# Tuning a minibinder against a bacterial biotin ligase

An arginine on one strand of biotin-[acetyl-CoA-carboxylase] ligase from Ichthyobacterium seriolicida offers a binder a backbone to pair with, a long stem to lean on and a positive charge. This enzyme is the target of our 64-residue minibinder. Every structure and binding effect here comes from a computer prediction, and none is measured.

Target: MVRDEYLQEWSVVRADYQSQGKGQMSNKWLSDPYKNLLCSILLKPNFLNIGSQFMLNMVVSLGIFKSLSQYVDNVKIKWPNDIYVNSKKIGGILIENTCVSKKITSSIVGIGINVNQEKFDNSLRATSIKKETNTNLDLEFFLEDILSHIRAYYNRLCKSDTLNIYQEYEDSLFQIGENKLYKTPDGDVFSGCIKGIDTSGRLKINTDAGSTLTFSNKEVIFIL

Starting binder: MRFDIFTPRREGDEVRVSVSSTEPLSEEEKDEALERFLASLAAQGYRPDEELRRFVDEFLERFR

Co-folded model of the target and the binder:
């Protein structure tokens, strides 16, 4: 039983990423297949309860952040799911948890990172390792590097190093400590300063009006 | 298209299935890759659970 759990945890499925729009499965092989990293990781973080599920997001984001920072300057984590270089997206994560009795029994961690793609639609705020460095990177090597960094943070989380992980995550946030403009889905624009995240993973912003607001995903829009 | 399914192992040997193709995988090719992976786990004395099968199936659906 314990042996079976270890074998199945950290299973990885990867494929070369096609940069075609999601949901349109045409034979447009003119885009840059085999240029980007797309993978999923199976985790079994049974040491986490559902109230701490954003800790897993922080661990994965930090692993990617550390791996990318070896190659590219100015890497930031754009809460809640994106990785930026300067003001452009270089990758994203999506974590789907399965829970029983308030414990997370499994997590499917989806990761997409623009690695060797050079051309992006002009309307997209996207970049890649190739655009930032003018070098190609081996996708298999890069996957192993990312997995190694994520595993290191995951082990720290398993050993309850939560305060340090929180601090590292907040220090890596896109626009942390900067006075910037934000917008609600209703269109109201306000200025404020990101102060971090709360214990459930909501974004904290101190507004210029003097209040502290917290936001769940999609309740605030970055004005870039 | 390159497609890999693997687990890391503590003793250095991983269970891995790799498929390379110039075209998207057919449903049969996806099923074969999954079954080869599960069979390799079983041959080494490990019995995959329903979550592992679902994990691979969901990833394969993203490449339809």
């Amino acid at each position: 039983m314990v042996r079976d759990e270890y074998l199945q945890e950290w299973s990885v499925v990867r494929a070369d990423y096609q940069s075609q729009g999601k949901g349109q499965m045409s034979n447009k092989w003119l885009s840059d297949p085999y240029k980007n990293l797309l993978c999923s990781i199976l985790l079994k973080p049974n040491f986490l309860n559902i109230g701490s599920q954003f800790m897993l997001n922080m661990v994965v984001s930090l692993g990617i952040f550390k791996s990318l920072s070896q190659y590219v300057d100015n890497v930031k984590i754009k809460w809640p799911n994106d990785i930026y270089v300067n003001s452009k997206k270089i990758g994203g994560i999506l974590i789907e948890n399965t829970c029983v009795s308030k414990k997370i029994t499994s997590s499917i961690v989806g990761i997409g990172i623009n690695v060797n793609q050079e051309k992006f639609d002009n309307s997209l705020r996207a970049t890649s390792i190739k655009k930032e460095t003018n070098t190609n990177l081996d996708l298999e090597f890069f996957l192993e590097d990312i997995l190694s960094h994520i595993r290191a943070y995951y082990n720290r989380l398993c050993k309850s190093d939560t305060l340090n992980i929180y601090q590292e995550y907040e220090d890596s946030l896109f626009q942390i400590g900067e006075n910037k403009l934000y917008k609600t889905p209703d269109g109201d624009v306000f200025s404020g300063c990101i102060k971090g995240i709360d214990t459930s993973g909501r974004l904290k912003i101190n507004t210029d009006a003097g209040s502290t607001l917290t936001f769940s995903n999609k309740e605030v829009i970055f004005i870039l | 298209m390159r497609f890999d399914i693997f687990t890391p192992r503590r003793e250095g040997d991983e269970v891995r299935v790799s498929v390379s193709s110039t075209e998207p995988l057919s449903e049969e090719e996806k099923d074969e890759a999954l079954e080869r992976f599960l069979a390799s786990l079983a041959a080494q004395g490990y019995r995959p659970d329903e979550e592992l099968r679902r994990f691979v199936d969901e990833f394969l659906e993203r490449f339809r």

That arginine is Arg14. The binder's first strand pairs with the target's backbone at Val12, Arg14 and Asp16, while its second helix lies across the neighboring sheet. Each round swaps binder residues in the baseline, the best design so far.

1. F3H+S21F+R47N changes two strands and a loop. Phe3 rests on target Val13, Ser21 has no regular partner, and Arg47 makes a backbone hydrogen bond to target Gln8. The score is about level, and the baseline stays. In a shifted pose, His3 loses contact, Phe21 meets target Ala15, and Asn47 bonds to target Glu5 and Tyr6. Lost strand pairing at target Arg14 and Asp16 may offset the gains.

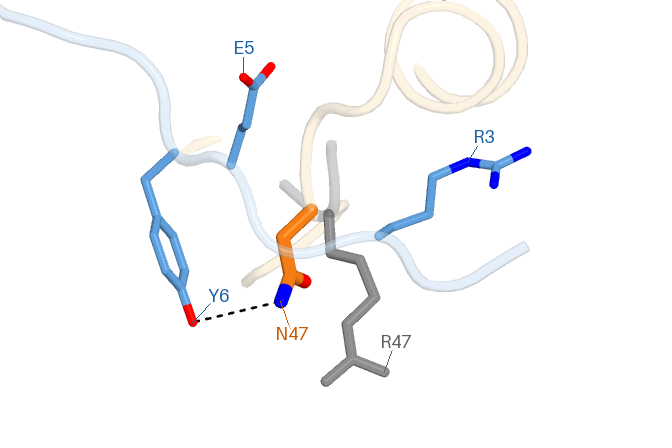
R47N, with the old side chain in gray overlaid on the new pose, the new one in orange, and target Arg3, Glu5 and Tyr6 in blue. In every panel, a dashed line is a polar contact in that particular model; the discussion ignores those that don't recur across predictions.

2. I5V trims a carbon from Ile5, a first-strand residue lying against target Val13. The variant underperforms in silico and cannot be placed reliably. Valine may be too short to fill the space between the strands.

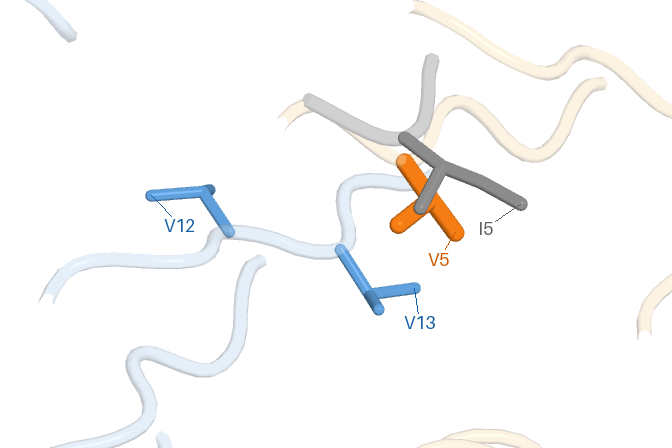
I5V beside target Val12 and Val13.

3. L52R puts a charge on the second helix, where Leu52 grazes target Gln8, Ser11 and Leu42. The modelled interaction gets weaker. No dependable pose emerges, perhaps because a long, charged side chain fits poorly where the helix meets the sheet.

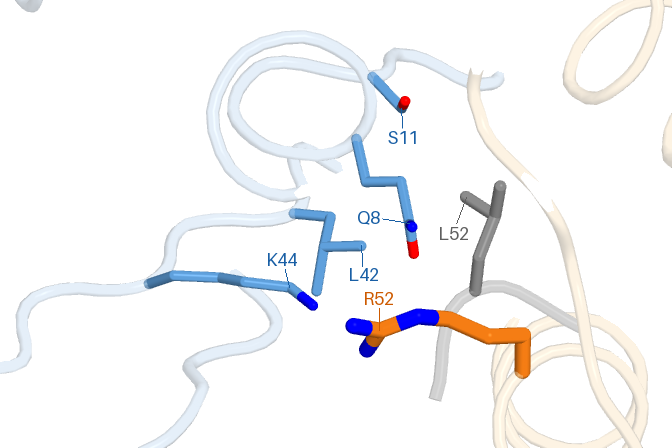
L52R overlaid on the baseline pose, near target Gln8, Ser11, Leu42 and Lys44.

4. Y46F removes the hydroxyl from Tyr46, a loop residue resting on target Leu7. This design is far superior by the score and becomes the baseline. Phe46 lies along target Glu5, Tyr6 and Leu7, while binder Met1, Pro8 and Arg9 pick up target Tyr17, Gln8 and Glu5, respectively. With no hydroxyl to keep hydrated, the ring probably settles more easily against the target's N-terminal loop.

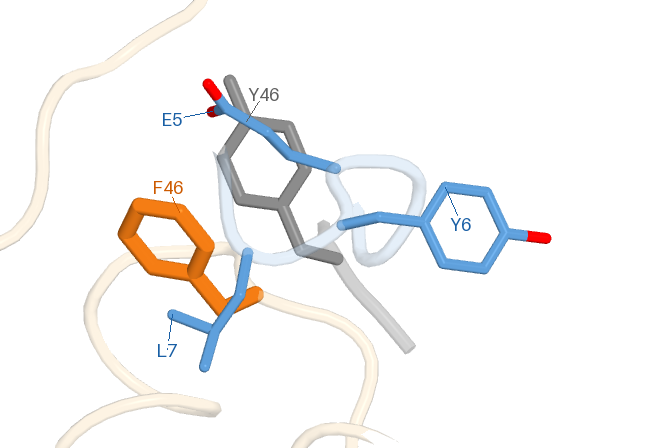
Y46F in the new pose, with target Glu5, Tyr6 and Leu7.

5. F55E places an acid on the second helix, where Phe55 covers a patch including target Leu7, Val13, Leu42 and Ile108. The modelled interaction gets much weaker, leaving the binder's position uncertain. Losing the ring and forcing a charge against so greasy a surface are the likely costs.

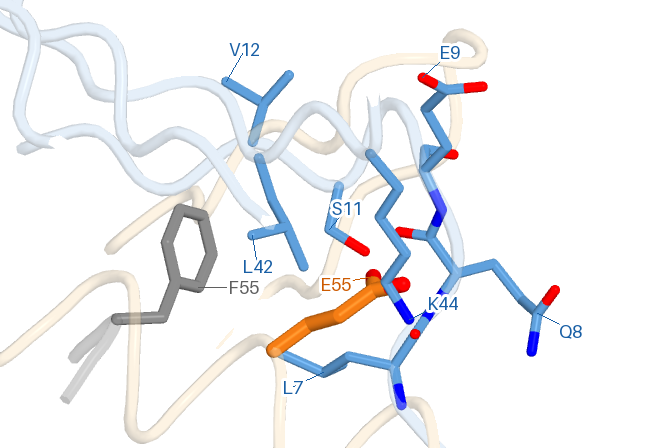
F55E overlaid on the baseline pose, near target Leu7, Ser11, Val12 and Leu42.

6. Q44Y+F55Y+R62I alters both helices. Gln44 brushes target Met1, Phe55 covers the hydrophobic patch, and Arg62 hydrogen-bonds to target Ser40. The combination underperforms badly in silico and yields no trustworthy pose. A buried hydroxyl or a lost hydrogen bond could be responsible, but this round cannot separate the swaps.

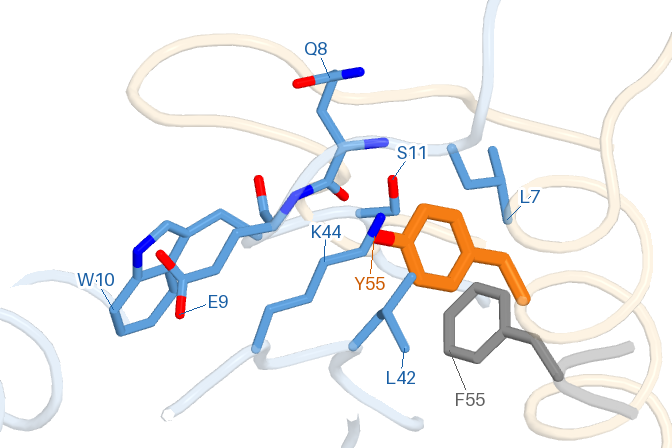
F55Y overlaid on the baseline pose, near target Leu7, Trp10, Ser11 and Leu42.

7. D4V replaces first-strand Asp4, which holds target Arg14 through backbone pairing and a salt bridge. By the score it is far inferior, with no clear docking position. Valine generally suits strands, so the missing negative charge is the likelier problem.

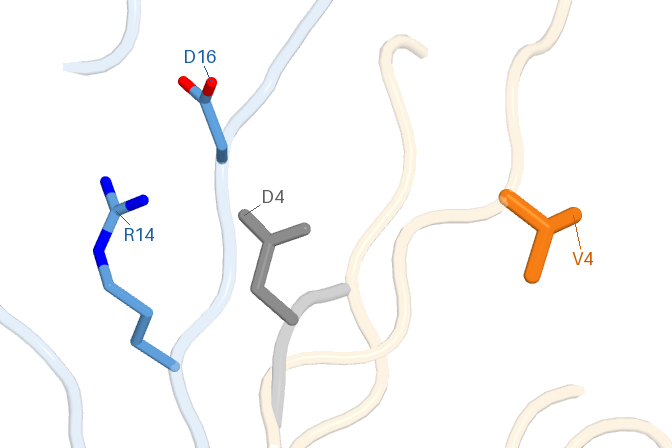
D4V overlaid on the baseline pose, beside target Arg14 and Asp16.

8. M1N changes the binder's first residue, which leans on target Tyr17. The modelled interaction weakens sharply, and the pose becomes unreliable. Short, polar asparagine may be unable to supply methionine's flexible, nonpolar packing at the strand's tip.

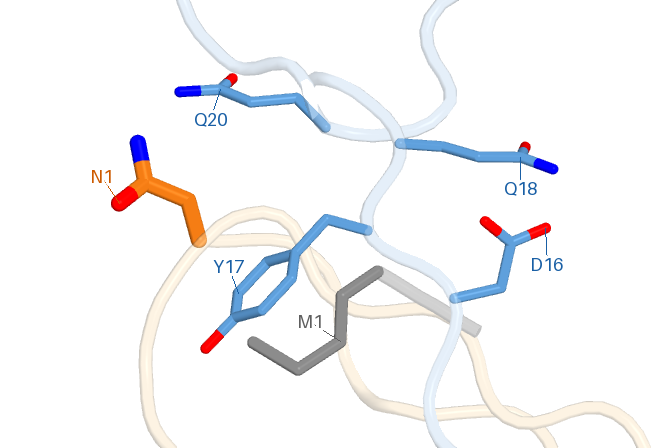
M1N overlaid on the baseline pose, near target Asp16, Tyr17, Gln18 and Gln20.

9. Q44S shortens Gln44, a first-helix residue that only skims target Met1. It underperforms in silico by a wide margin. Ser44 finds no lasting partner, and hydrogen bonds vanish between binder Arg10 and target Glu5 and between binder Arg54 and target Ser106. The effect seems indirect, since the local contacts do not explain it.

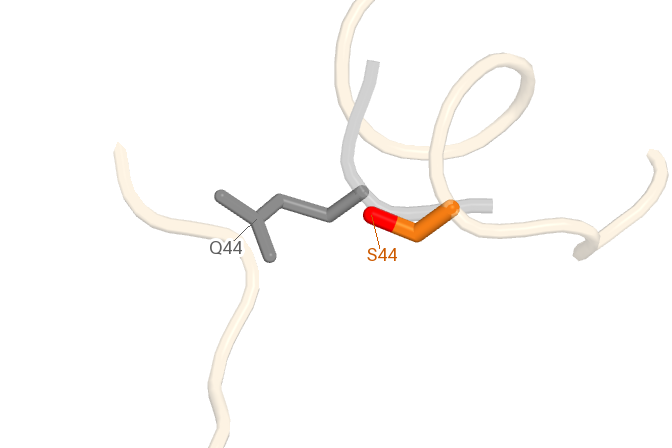
Q44S in the new pose, with no target residue close enough to draw.

10. R54W replaces Arg54 on the second helix, which hydrogen-bonds to target Thr98 and Ser106 and lies over target Ile108. The result is inferior by the score. Trp54 makes no consistent contact, and binder Arg9 and Arg10 let go of target Glu5. A rigid ring apparently cannot imitate arginine's flexible stem and polar tip.

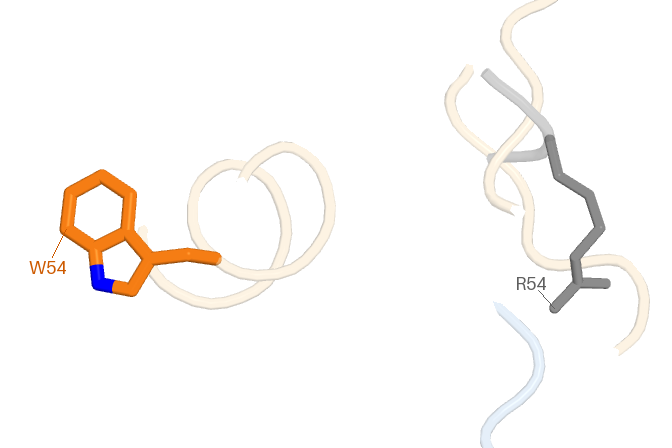
R54W in the new pose, with no target residue near enough to show.

11. R62Y puts an aromatic ring late in the second helix, where Arg62 bonds to target Ser40. The modelled interaction becomes far weaker, and no convincing arrangement appears. Tyrosine can hydrogen-bond too, but probably lacks the reach and geometry this spot calls for.

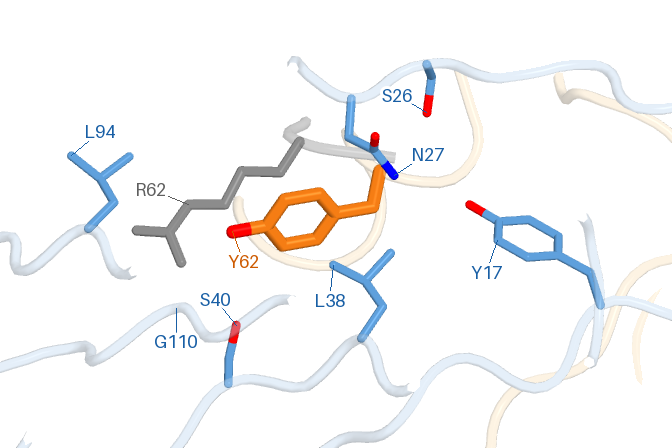
R62Y among target Tyr17, Leu38, Ser40 and Leu94.

12. D4Y returns to binder Asp4, the salt-bridge partner of target Arg14. The variant heavily underperforms in silico, and its placement is unresolved. Small and large uncharged replacements now fare alike, which supports the idea that the charge pair matters.

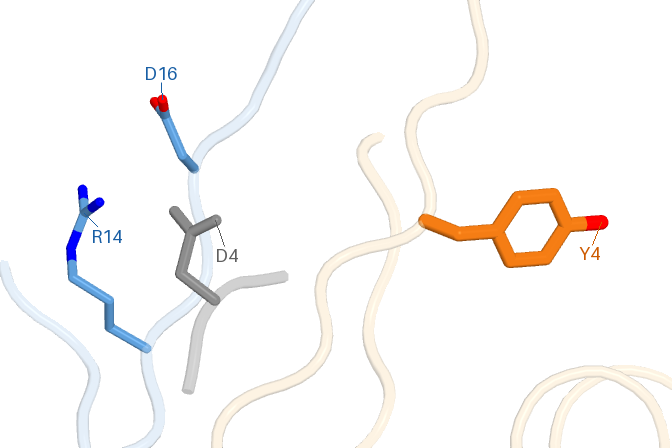
D4Y overlaid on the baseline pose, beside target Arg14 and Asp16.

13. E23Q neutralizes Glu23, a loop residue touching target Tyr17. It outperforms the baseline in silico and is carried forward with Y46F. Gln23 has no stable contact, and binder Met1 and Phe63 also leave target Tyr17. Shedding a negative charge may help, but the contacts do not account for the gain.

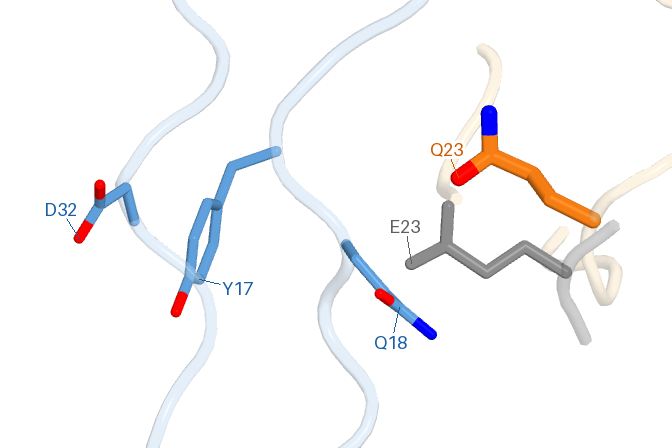
E23Q near target Tyr17, Gln18 and Asp32.

14. R62M replaces binder Arg62, which in this baseline hydrogen-bonds to target Ser40 and the backbone of target Cys39 and Ile111. The swap is markedly inferior by the score. Met62 merely rests against target Leu38, suggesting that length is not enough without arginine's hydrogen-bond donors.

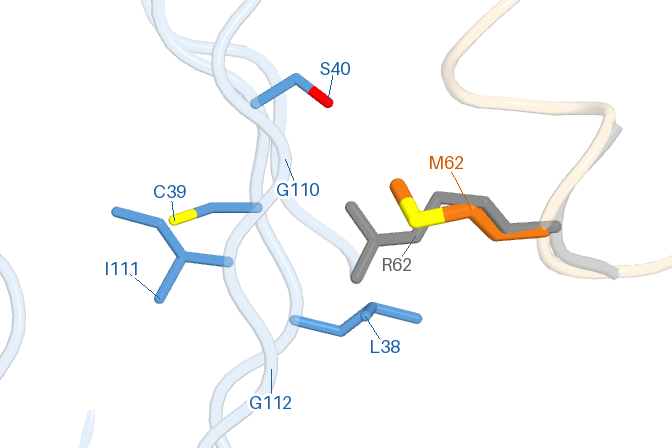
R62M with target Leu38, Cys39, Ser40 and Ile111.

15. Q44E adds a charge at binder Gln44, which now has no persistent target contact. The modelled interaction gets much weaker. Glu44 grazes target Glu5, and although some packing appears elsewhere, binder Arg10 loses its bond to that same residue. Repulsion could contribute, but neutral serine also fares poorly, so glutamine may have a structural role that the contacts miss.

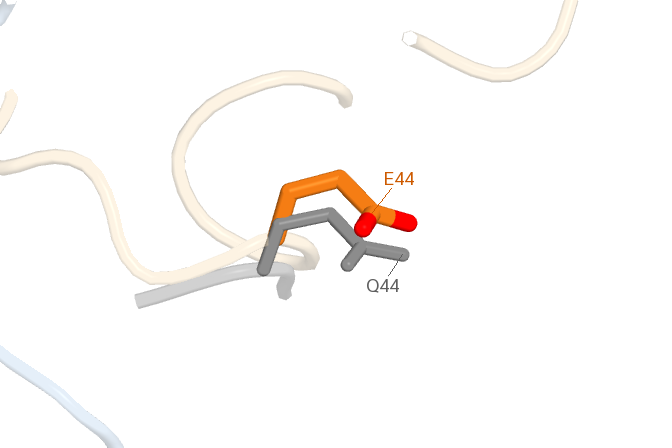
Q44E, with no target residue within drawing range.

16. R10P puts proline in a binder loop, where Arg10 makes a backbone hydrogen bond to target Glu5. In silico, it greatly underperforms. Pro10 meets target Leu7 in a shifted pose, with new contacts elsewhere, but binder Pro8 and Arg9 lose target Gln8 and Arg3. Proline's constrained backbone plausibly reshapes the loop.

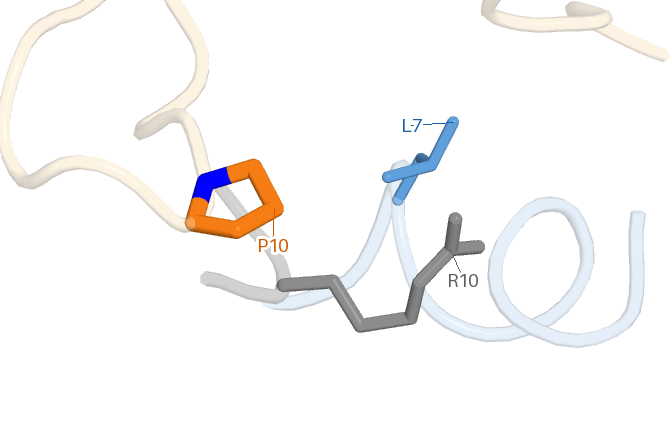
R10P in the new pose, beside target Leu7.

17. S20D+T22P+E58S spans the second strand, a loop and the second helix. Ser20 and Thr22 have no regular target partners, while Glu58 lightly brushes target Glu96 and Ile108. The modelled interaction gets stronger, and all three swaps join the baseline. Their contacts stay much the same, while binder Asp4 gains packing against target Asp16 and binder Arg9 leaves target Arg3. Less repulsion from target Glu96 or a stiffer loop might help, but no swap can be credited alone.

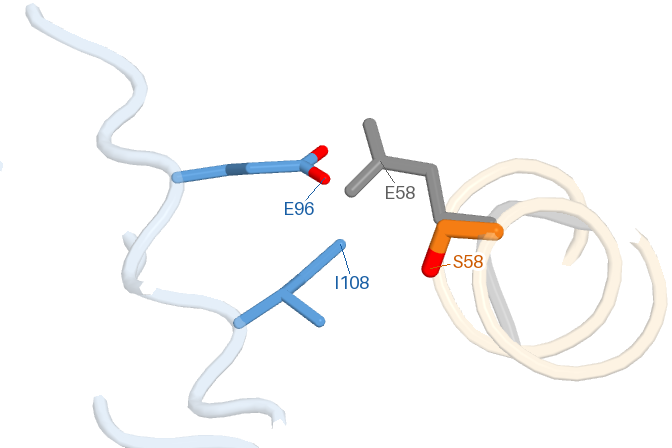
E58S near target Glu96 and Ile108.

The best design carries S20D+T22P+E23Q+Y46F+E58S. It is far superior to the start by the score, and its interface is predicted with confidence.

Final binder: MRFDIFTPRREGDEVRVSVDSPQPLSEEEKDEALERFLASLAAQGFRPDEELRRFVDSFLERFR

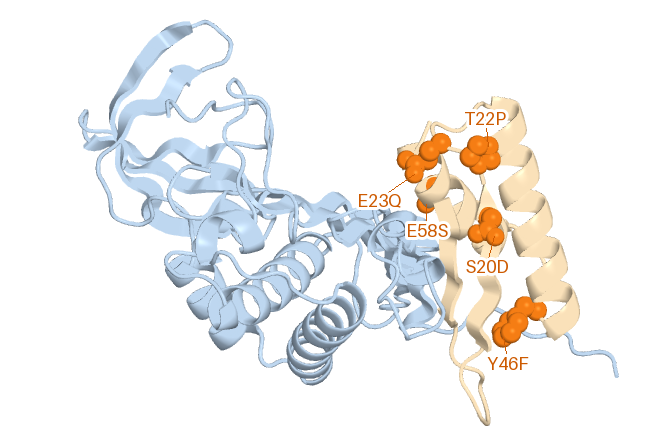
The final complex, with the target in pale blue, the binder in pale orange and side chains changed from the start as orange spheres.

The predictions favor a binder whose first strand pairs with the target's backbone through Arg2, Asp4 and Phe6. Along that strand, they prefer an acid at position 4 facing target Arg14, isoleucine over valine at 5, and methionine over asparagine at 1.

On the second helix, they favor nonpolar residues with arginines alongside. Binder Phe55 covers the patch around target Val13 and Leu42, flanked by Leu52 and the untested Phe59 and Phe63. Binder Arg62 supplies hydrogen bonds around target Ser40, and binder Arg54 lies on target Ile108. Against the target's N-terminal loop, phenylalanine at binder position 46 gives the largest predicted gain.

Within the binder, the predictions argue against charge at 52 or 55, proline at 10, and replacing the arginines at 54 and 62 with aromatic or nonpolar residues. They also favor glutamine at 23 and 44, so a position with little direct contact should not be assumed free to change.